Notebook on a nanobody against mitochondrial ribosomal protein mL53

The target was the large ribosomal subunit protein mL53 from Saccharomycetales, possibly one domain of it: MITKYFTSAIVRMPPAGHAAKLARVFLAQIPPRQRTDIDVQFKLLNPTETAVPEIKVKFKDGTLLDVDPLTTSTREMVETFDRHSRKLQVEDALKE

The starting nanobody was: EVQLVESGGGLVQAGGSLRLSCVASGIITDDNFMAWYRQPPGNERDWVATIMRDFIGYADSVKGRFTVSRDNAKNTLYLQMNSLEPEDTATYYCWDFNLQIWGQGTLVTVSS

Folding the sequences together gives this model.
């Protein structure tokens, strides 16, 4: 997952299930040296809570993208964020 | 089979401090996504604090009073609780997201 262009992320996850696994994988793919560059706010849902899980990313260009953690696969999540990161990577290269 | 064992609970006066420990019977690393929850009497389990690598999160009700930390050499998760209030009275549970297991809980009672 390309995280260079993230400025912030909101992660709201339940303690178990697919959404919990997806949120854990999302956080695990942020390199330790980028932890201070990305404002990550995460909140855990209570075990019996029916509130909606959330993974939302803000990019350096101000773009907000999210995925539905209940239905999105790991591959779909990575591709969704990588598509925008690759766009910004190209734009950076053209500004050189 | 890995187990989590909480300890350090007890009776304390309001304004006091306690340090909870959660010892894993197996190896845990920085990649283990771990959390503290609490269950007040007659209520559901509420999230308290979470740690994964250097990502740390707190419930609003405990920010500035509670500190989560981890010692991987001891396979132990800690919760330092300061400025305790009667509403902090609960059974405190350790949770590991990678292993999908709960500890047995440790009771904290804060008297006014």
């Amino acid at each position: 997952m390309i995280t260079k262009y993230f400025t912030s992320a909101i992660v709201r996850m339940p303690p178990a299930g697919h959404a919990a696994k997806l949120a854990r994988v999302f956080l695990a793919q942020i390199p330790p040296r980028q932890r201070t560059d990305i404002d990550v706010q995460f909140k855990l849902l209570n075990p019996t809570e029916t509130a909606v899980p959330e993974i939302k990313v803000k990019f350096k260009d101000g773009t907000l993208l999210d995925v539905d953690p209940l239905t999105t696969s790991t591959r779909e999540m990575v591709e969704t964020f990588d598509r925008h990161s690759r766009k910004l990577q190209v734009e950076d290269a053209l500004k050189e | 089979e890995v187990q989590l064992v909480e300890s350090g609970g007890g009776l304390v006066q309001a304004g006091g401090s306690l340090r909870l420990s959660c010892v894993a019977s197996g190896i845990i690393t920085d990649d283990n996504f771990m959390a503290w929850y609490r269950q007040p009497p007659g209520n559901e389990r509420d999230w308290v604090a979470t740690i994964m690598r250097d990502f740390i999160g707190y419930a609003d009700s405990v920010k500035g009073r509670f500190t989560v930390s981890r010692d991987n050499a001891k396979n132990t998760l800690y919760l330092q609780m300061n400025s305790l209030e009667p509403e902090d009275t609960a059974t405190y549970y350790c949770w590991d997201f990678n292993l999908q297991i709960w500890g047995q809980g440790t009771l904290v009672t804060v008297s006014s």

Every structure and every binding outcome below came from a computer model, and none of it should be taken as a laboratory result.

Round 1 combined M52Y+G57F, both in CDR2. M52 had touched the target's L27 and A28, while G57, with no side chain, sat only marginally near the target's F42. Grafting M52Y+G57F onto the starting design was predicted to improve its grip on the target by a large margin, so both mutations went into the template. Y52 kept L27 and A28 and added the target's R24, and F57 reached L27, V40 and F42. Nearby, the binder's W47 gained F42 and F97 gained K21 and R24, while T50 and F97 let go of L44 and F55 let go of V40. The likely reason is the added aromatic surface against a largely apolar patch, though the two mutations were not separated.

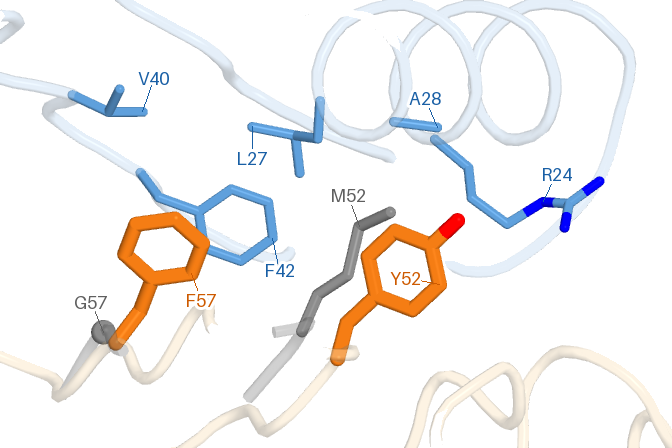
M52Y+G57F in close-up, with the old side chains in gray, the new ones in orange and the target's R24, L27, A28, V40 and F42 in blue. Each close-up shows one of several predicted models, with close polar atoms joined by dashes; only those that persist from model to model count as bonds in the text.

Round 2 combined F33M in CDR1, R53L in CDR2 and F97V in CDR3. F33 had rested on the target's M13, R24, F42 and L44; R53 had only grazed A28; F97 had spanned M13, P15, A20, K21 and R24. After F33M+R53L+F97V, the predicted affinity for the target was higher, and all three mutations joined the template. M33 kept M13, R24 and F42, L53 settled against A28, and V97 kept only R24. The side chains of Y52 and W95 now hydrogen-bonded to the backbone of R24 and P15, and Q100 touched A16, though Y52 lost A28. Leucine probably suits the apolar A28 better than a charged arginine did, but the smaller footprint of V97 shows that contacts alone do not explain the gain.

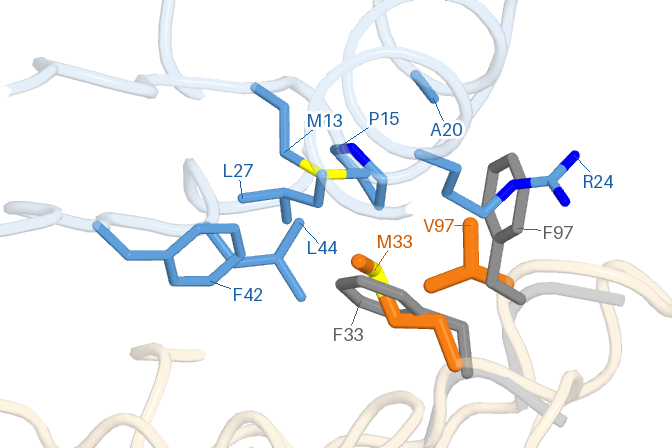
F33M and F97V in close-up, with the target's M13, P15, A20, R24, L27, F42 and L44.

Round 3 combined T50Q+L53P, both in CDR2. T50 had lain against the target's F42 and L53 against A28. T50Q+L53P was, by prediction, a heavy loss for binding, and the template stayed as it was. The model could not place the variant reliably, so no new contacts can be described. Proline restricts the backbone and glutamine is larger and more polar than threonine; either could have been the trouble.

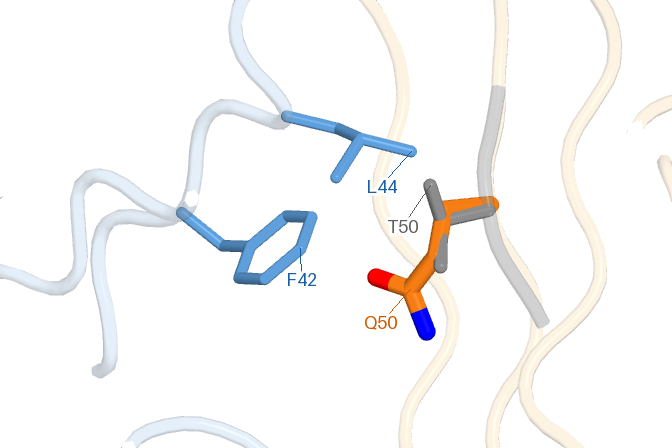
T50Q in close-up, with the target's F42 and L44.

Round 4 combined A35S in CDR1 with Y52F+F57N in CDR2. A35 had been at the margin of the target's L44. The side chain of Y52 had hydrogen-bonded to the backbone of R24 and touched R24 and L27, and F57 had covered L27, V40 and F42. Carrying A35S+Y52F+F57N, the binder was predicted to bind worse than the template, which was kept. S35 stayed marginal. F52 touched R24, L27 and A28 but, lacking the hydroxyl, made no hydrogen bond. N57 hydrogen-bonded to the backbone of F42 and lost L27 and V40. T50 gained L44 and F55 gained V40 and F42, but W47 lost F42 and the backbone of R45 lost its hydrogen bond to N46. A small polar asparagine was probably a poor stand-in for phenylalanine here.

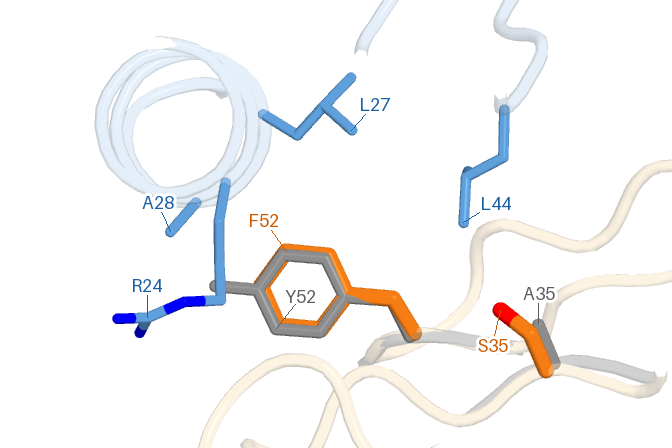
Y52F and A35S in close-up, with the target's R24, L27, A28 and L44.

Round 5 combined M33F in CDR1 with Y52I+F57D in CDR2. M33 had touched the target's M13, R24 and F42, Y52 had held R24 and L27, and F57 had covered L27, V40 and F42. Logged M33F+Y52I+F57D. Predicted affinity for the target: much worsened, with no change to the template. The model gave no dependable placement, so the contacts are unknown. One plausible cause is the negative charge of D57, put where an aromatic ring had met apolar side chains.

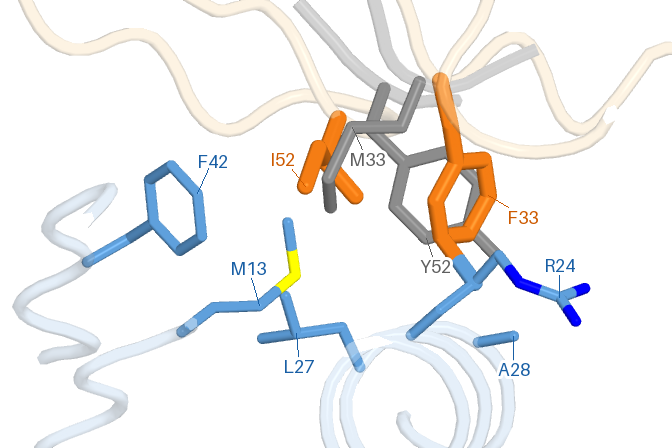
Y52I and M33F in close-up, with the target's M13, R24, L27, A28 and F42.

Round 6 combined F55R in CDR2 with V97L in CDR3. F55 had rested on the target's L27, I30 and R35, and V97 on R24. Grafting F55R+V97L onto the template was predicted to loosen its grip on the target, so neither was kept. R55 touched only R35, a residue of the same charge, and gave up L27 and I30. L97 kept R24 and added M13 and P15, and Y52 regained A28. The two positive charges at R55 and R35 probably repelled each other, and the wider reach of L97 did not make up for the change.

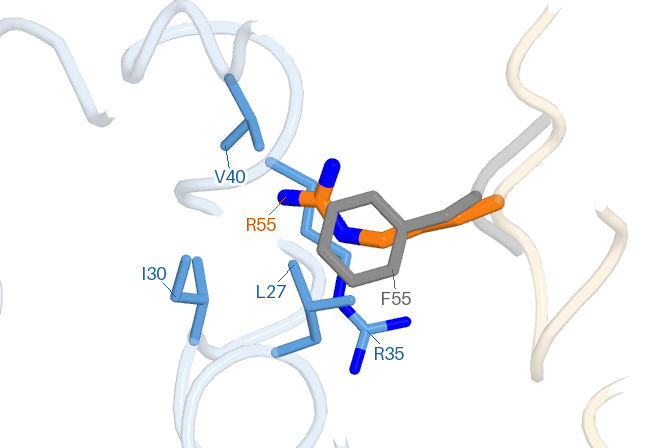
F55R in close-up, with the target's L27, I30, R35 and V40.

Round 7 combined M33Y in CDR1 with T50M+D54E in CDR2. M33 had touched the target's M13, R24 and F42, T50 had touched F42, and D54 had formed a salt bridge with R35. After M33Y+T50M+D54E, the predicted affinity for the target was lower, and the template stood. Y33 reached M13, P15, R24 and L44 and hydrogen-bonded to the backbone of P15, but lost F42. M50 held F42 and L44, and E54 kept the salt bridge. Elsewhere R45 lost P47, and Q100 lost both A16 and its hydrogen bond to the backbone of P15. The direct contacts looked sound, so they do not explain the drop; the bulkier side chains may have disturbed their neighbours.

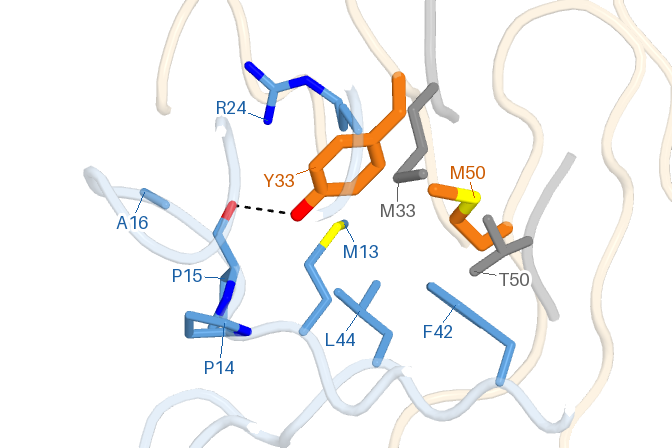
M33Y and T50M in close-up, with the target's M13, P14, P15, A16, R24, F42 and L44.

Round 8 combined Y52S+D54N+F57L, all in CDR2. Y52 had held the target's R24 and L27, D54 had been salt-bridged to R35, and F57 had covered L27, V40 and F42. Y52S+D54N+F57L was predicted to be a large loss for binding, and the template was unchanged. S52 made no lasting contact, N54 hydrogen-bonded to the backbone of A28 and I30, and L57 kept only F42. F55 gained V40 and V97 gained M13, while M33 lost F42 and L53 lost A28. Serine was probably too small to replace the tyrosine ring.

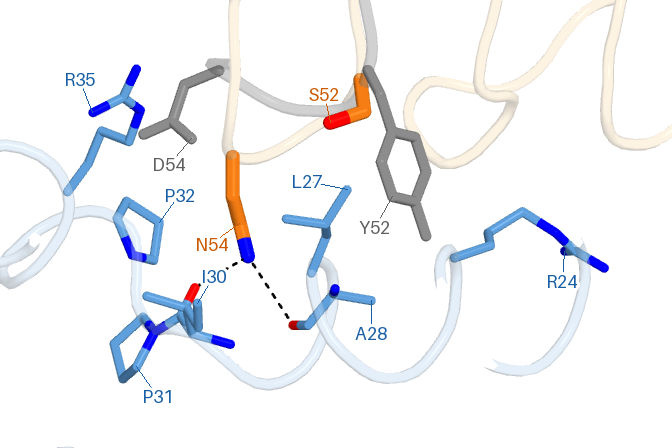
D54N and Y52S in close-up, with the target's R24, L27, A28, I30, P31, P32 and R35.

Round 9 combined Y52N+F57Q in CDR2, at the same two aromatic residues: Y52 on the target's R24 and L27, F57 on L27, V40 and F42. Carrying Y52N+F57Q, the binder was predicted to bind far worse than the template, which was retained. The variant had no trustworthy placement, so its contacts stayed unknown. Both rings had given way to polar amides, which probably fit an apolar surface poorly.

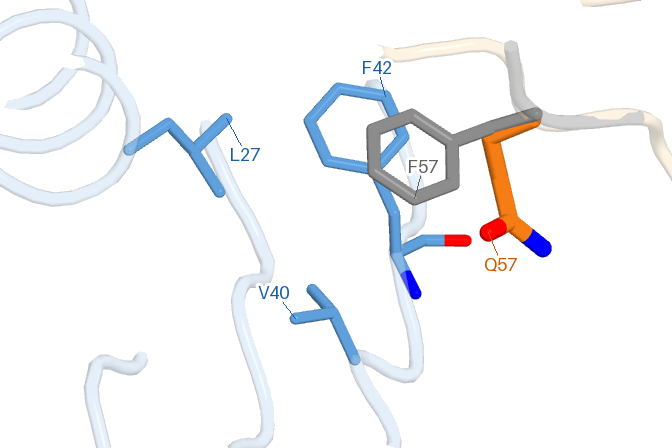
F57Q in close-up, the variant laid onto the earlier design's pose, with the target's L27, V40 and F42.

Round 10 combined F55Y in CDR2 with N98E in CDR3. F55 had rested on the target's L27, I30 and R35, and N98 had been at the margin of R24. Logged F55Y+N98E. Predicted affinity for the target: maintained, and the template was left as it was. Y55 touched L27 and R35 and hydrogen-bonded to R35 and to the backbone of L27, but lost I30. E98 formed a salt bridge with R24. The contacts do not show why these polar additions brought no predicted gain; the loss of I30 may have offset them.

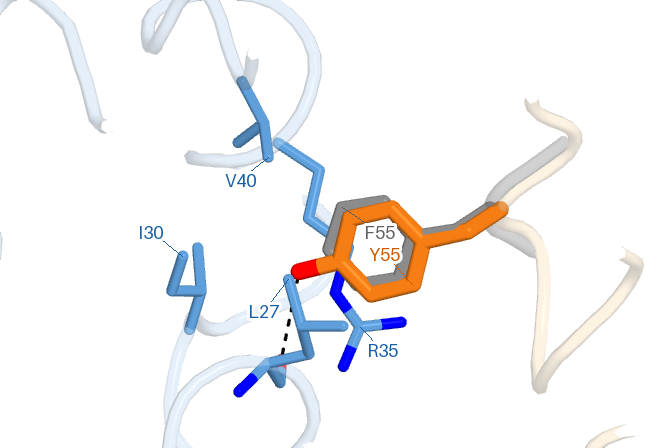
F55Y in close-up, with the target's L27, I30, R35 and V40.

Round 11 combined Y52Q+D54S+F57Y in CDR2. Y52 had held the target's R24 and L27, D54 had been salt-bridged to R35, and F57 had covered L27, V40 and F42. Grafting Y52Q+D54S+F57Y onto the template was predicted to loosen its grip on the target severely, so none was adopted. Q52 came only marginally near R35 and S54 found nothing steady. Y57 kept V40 and F42 and hydrogen-bonded to R35, but lost L27. F55 also lost L27 and I30, and L53 lost A28. Position 57 still had a ring, so the missing ring at 52 is a likely contributor, though not an isolated one.

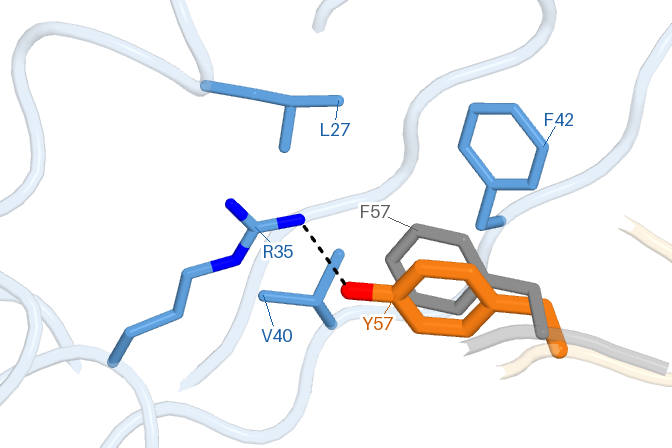
F57Y in close-up, with the target's L27, R35, V40 and F42.

Round 12 combined D54G+F55W in CDR2 with Q100E in CDR3. D54 had been salt-bridged to the target's R35, F55 had rested on L27, I30 and R35, and Q100 had touched A16 and hydrogen-bonded to the backbone of P15. After D54G+F55W+Q100E, the predicted affinity for the target was higher, and all three mutations entered the template. G54 gave up the salt bridge and stayed only marginally near R35. W55 touched L27, I30, R35 and V40 and hydrogen-bonded to the backbone of L27. E100 kept A16 and hydrogen-bonded to the backbone of G17 instead of P15. The backbone of L53 gained a hydrogen bond to R35. The larger aromatic surface of W55 probably helped, but the mutations were not tested apart.

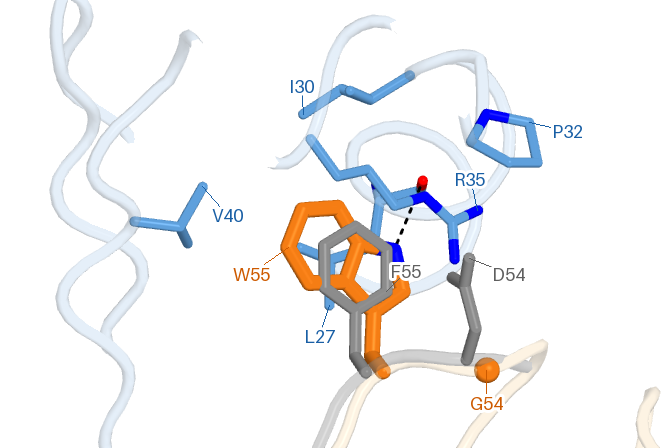
F55W and D54G in close-up, with the target's L27, I30, P32, R35 and V40.

Round 13 combined G54R+F57D in CDR2. G54 had been marginal to the target's R35, and F57 had covered L27, V40 and F42. G54R+F57D was predicted to be a severe loss for binding, and the template held. R54 sat near the like-charged R35. D57 hydrogen-bonded to the backbone of F42 and touched F42, but lost L27 and V40. W55 gained F42, while W47 lost it, and the backbone hydrogen bonds from R45 to N46 and from L53 to R35 disappeared. Charge repulsion at 54 and a charged residue on an apolar patch at 57 are both plausible causes.

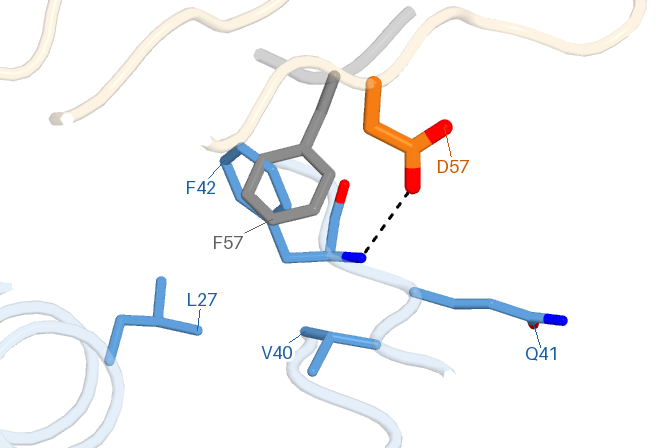
F57D in close-up, with the target's L27, V40, Q41 and F42.

Round 14 combined Y52F+G54D+F57I in CDR2. Y52 had held the target's R24 and L27 and hydrogen-bonded to the backbone of R24, G54 had been marginal to R35, and F57 had covered L27, V40 and F42. Carrying Y52F+G54D+F57I, the binder was predicted to bind worse than the template, which was kept. F52 still touched R24 and L27 but without the hydrogen bond, D54 restored the salt bridge with R35, and I57 kept only F42. T50 gained L44, W55 gained F42 and W95 gained A16; M33 and W47 lost F42, and the backbone of R45 lost its hydrogen bond to N46. The recovered salt bridge evidently did not compensate, probably because ring surface and a hydroxyl had gone.

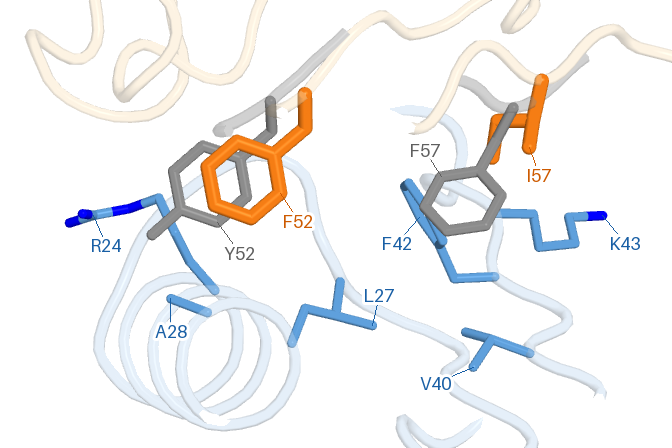
Y52F and F57I in close-up, with the target's R24, L27, A28, V40, F42 and K43.

Round 15 combined Y52R in CDR2 with N98R in CDR3. Y52 had held the target's R24 and L27, and N98 had touched R24. Logged Y52R+N98R. Predicted affinity for the target: greatly worsened, with the template unaltered. R52 still hydrogen-bonded to the backbone of R24, but brought a like charge close to it and lost L27. R98 was only marginal to R24. M33 lost F42, L53 lost A28, and E100 lost its hydrogen bond to the backbone of G17. Placing more positive charge around R24 was probably unfavourable.

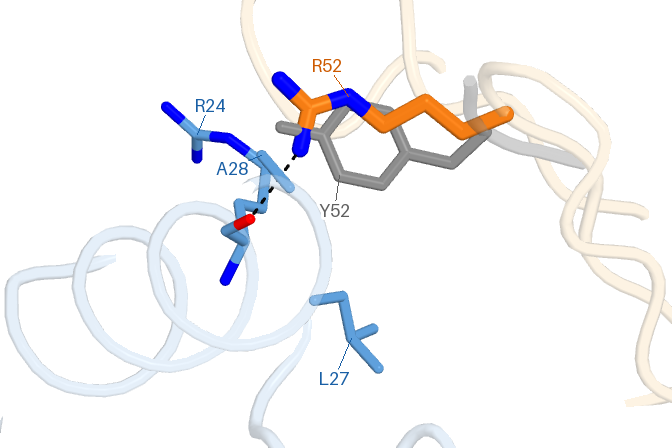
Y52R in close-up, with the target's R24, L27 and A28.

Round 16 combined T50A+G54T+F57I in CDR2. T50 had touched the target's F42, G54 had been marginal to R35, and F57 had covered L27, V40 and F42. Grafting T50A+G54T+F57I onto the template was predicted to loosen its grip on the target greatly, and nothing was carried over. A50 and I57 both touched F42, but I57 lost L27 and V40; T54 stayed marginal. W55 gained F42 but lost its hydrogen bond to the backbone of L27, W47 lost F42, and the backbone of L53 lost its hydrogen bond to R35. Isoleucine probably offered too little surface in place of the phenylalanine ring.

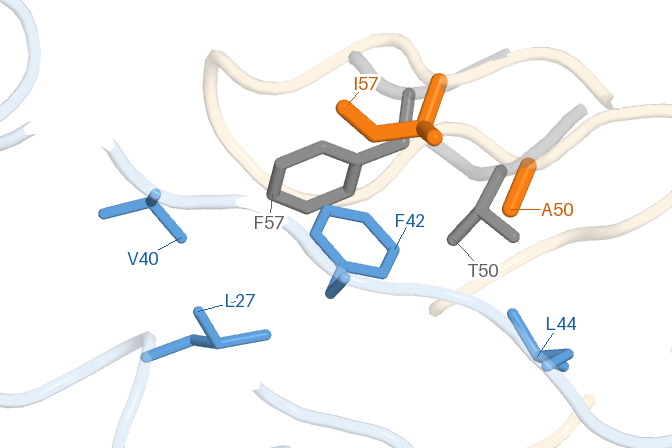
F57I and T50A in close-up, with the target's L27, V40, F42 and L44.

Round 17 combined G54K+F57N in CDR2 with V97D in CDR3. G54 had been marginal to the target's R35, F57 had covered L27, V40 and F42, and V97 had touched R24. After G54K+F57N+V97D, the predicted affinity for the target was far lower, and the template remained. No placement was reliable enough to read contacts from. An aspartate near R24 might have seemed favourable by charge, but any such benefit did not rescue the combination; K54 near R35 and the lost ring at 57 are possible causes.

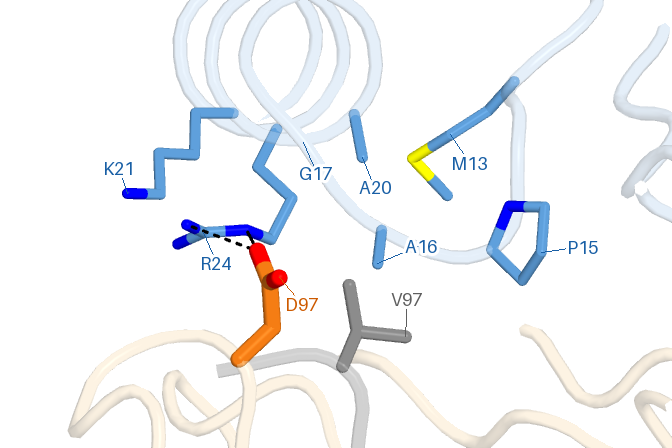
V97D in close-up, with the target's M13, P15, A16, G17, A20, K21 and R24.

Round 18 combined T50K+F57I in CDR2. T50 had touched the target's F42, and F57 had covered L27, V40 and F42. T50K+F57I was predicted to be a major loss for binding, and the template did not change. The model again settled on no dependable placement. A charged lysine facing F42 was probably unwelcome, though F57I may have contributed.

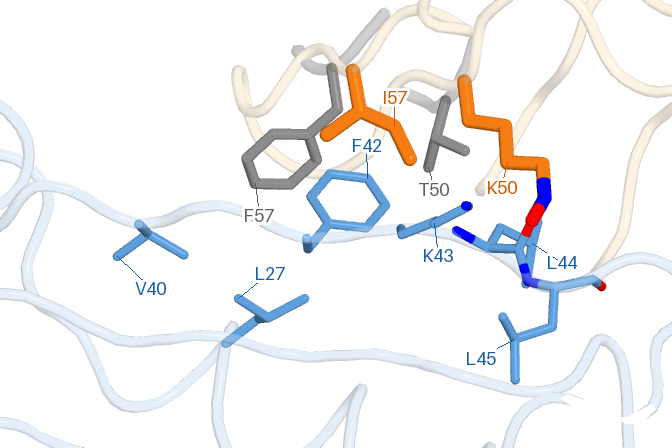
F57I and T50K in close-up, with the target's L27, V40, F42, K43, L44 and L45.

Round 19 combined Y52P+L53S+F57M in CDR2. Y52 had held the target's R24 and L27, L53 had touched A28 while its backbone hydrogen-bonded to R35, and F57 had covered L27, V40 and F42. Carrying Y52P+L53S+F57M, the binder was predicted to bind far worse than the template, which stood. P52 and S53 made no steady contact, M57 kept only F42, and V97 lost R24. Losing the tyrosine ring and the leucine side chain together probably stripped away much of the apolar contact.

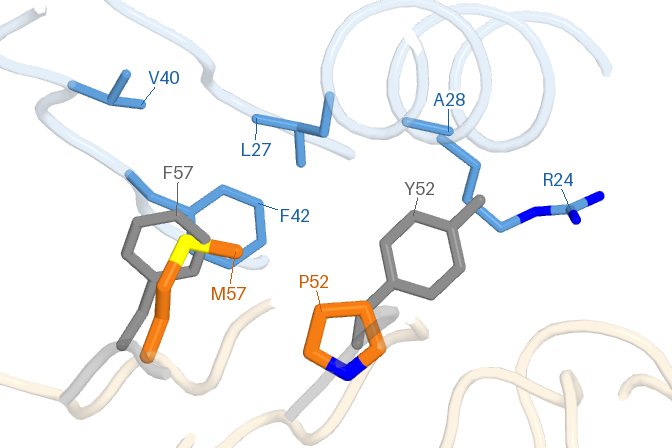
F57M and Y52P in close-up, with the target's R24, L27, A28, V40 and F42.

The best design overall was the template set in round 12. It differed from the start by F33M, M52Y, R53L, D54G, F55W, G57F, F97V and Q100E, and was predicted to bind far better than the start: EVQLVESGGGLVQAGGSLRLSCVASGIITDDNMMAWYRQPPGNERDWVATIYLGWIFYADSVKGRFTVSRDNAKNTLYLQMNSLEPEDTATYYCWDVNLEIWGQGTLVTVSS

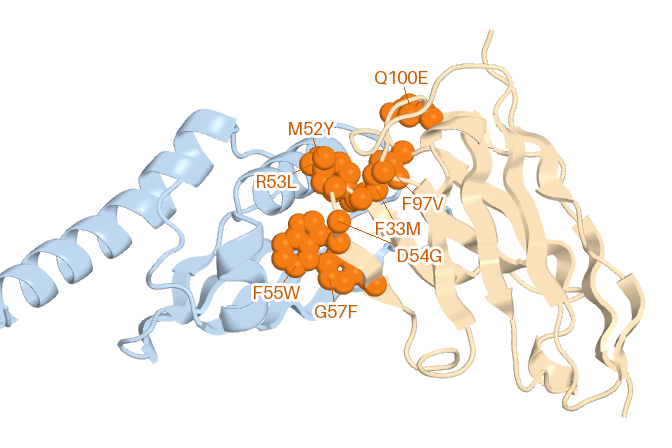
The whole final complex, target in pale blue and binder in pale orange, with the side chains that differ from the start as orange spheres.

What the predictions favor for this target is an aromatic CDR2 laid over the apolar surface formed by its L27, I30, V40 and F42. Every round changed more than one residue, so each lesson is a tendency rather than a proven single effect. At 57, phenylalanine was favored: every round that replaced it, whether with a polar, acidic, aliphatic or tyrosine side chain, was predicted to be worse. At 52, tyrosine was favored, joining ring contact with L27 to a hydrogen bond with the backbone of R24; the phenylalanine rounds lost less than those with other replacements. At 55, an aromatic side chain seems right: tryptophan came in with a gain and tyrosine was neutral, while arginine, facing the target's R35, came with a loss.

Around these, the predictions favor leucine at 53 against A28, threonine at 50 beside F42, and methionine at 33. Position 54 accepted aspartate or glycine in good designs, so the salt bridge to R35 looks optional, but lysine and arginine there are best avoided. In CDR3, valine at 97 and glutamate at 100 belonged to the best design, and 98 tolerated glutamate in a neutral round, whereas arginine there came with a loss. W95, against the target's P15, and the framework residues Y37, E44, R45, D46, W47 and W102, along the target's F42 to T48, were never changed; keeping them is prudent but untested. Above all, the predictions advise against adding positive charge near the target's R24 and R35, and against putting polar or charged side chains where the CDR2 rings meet apolar surface.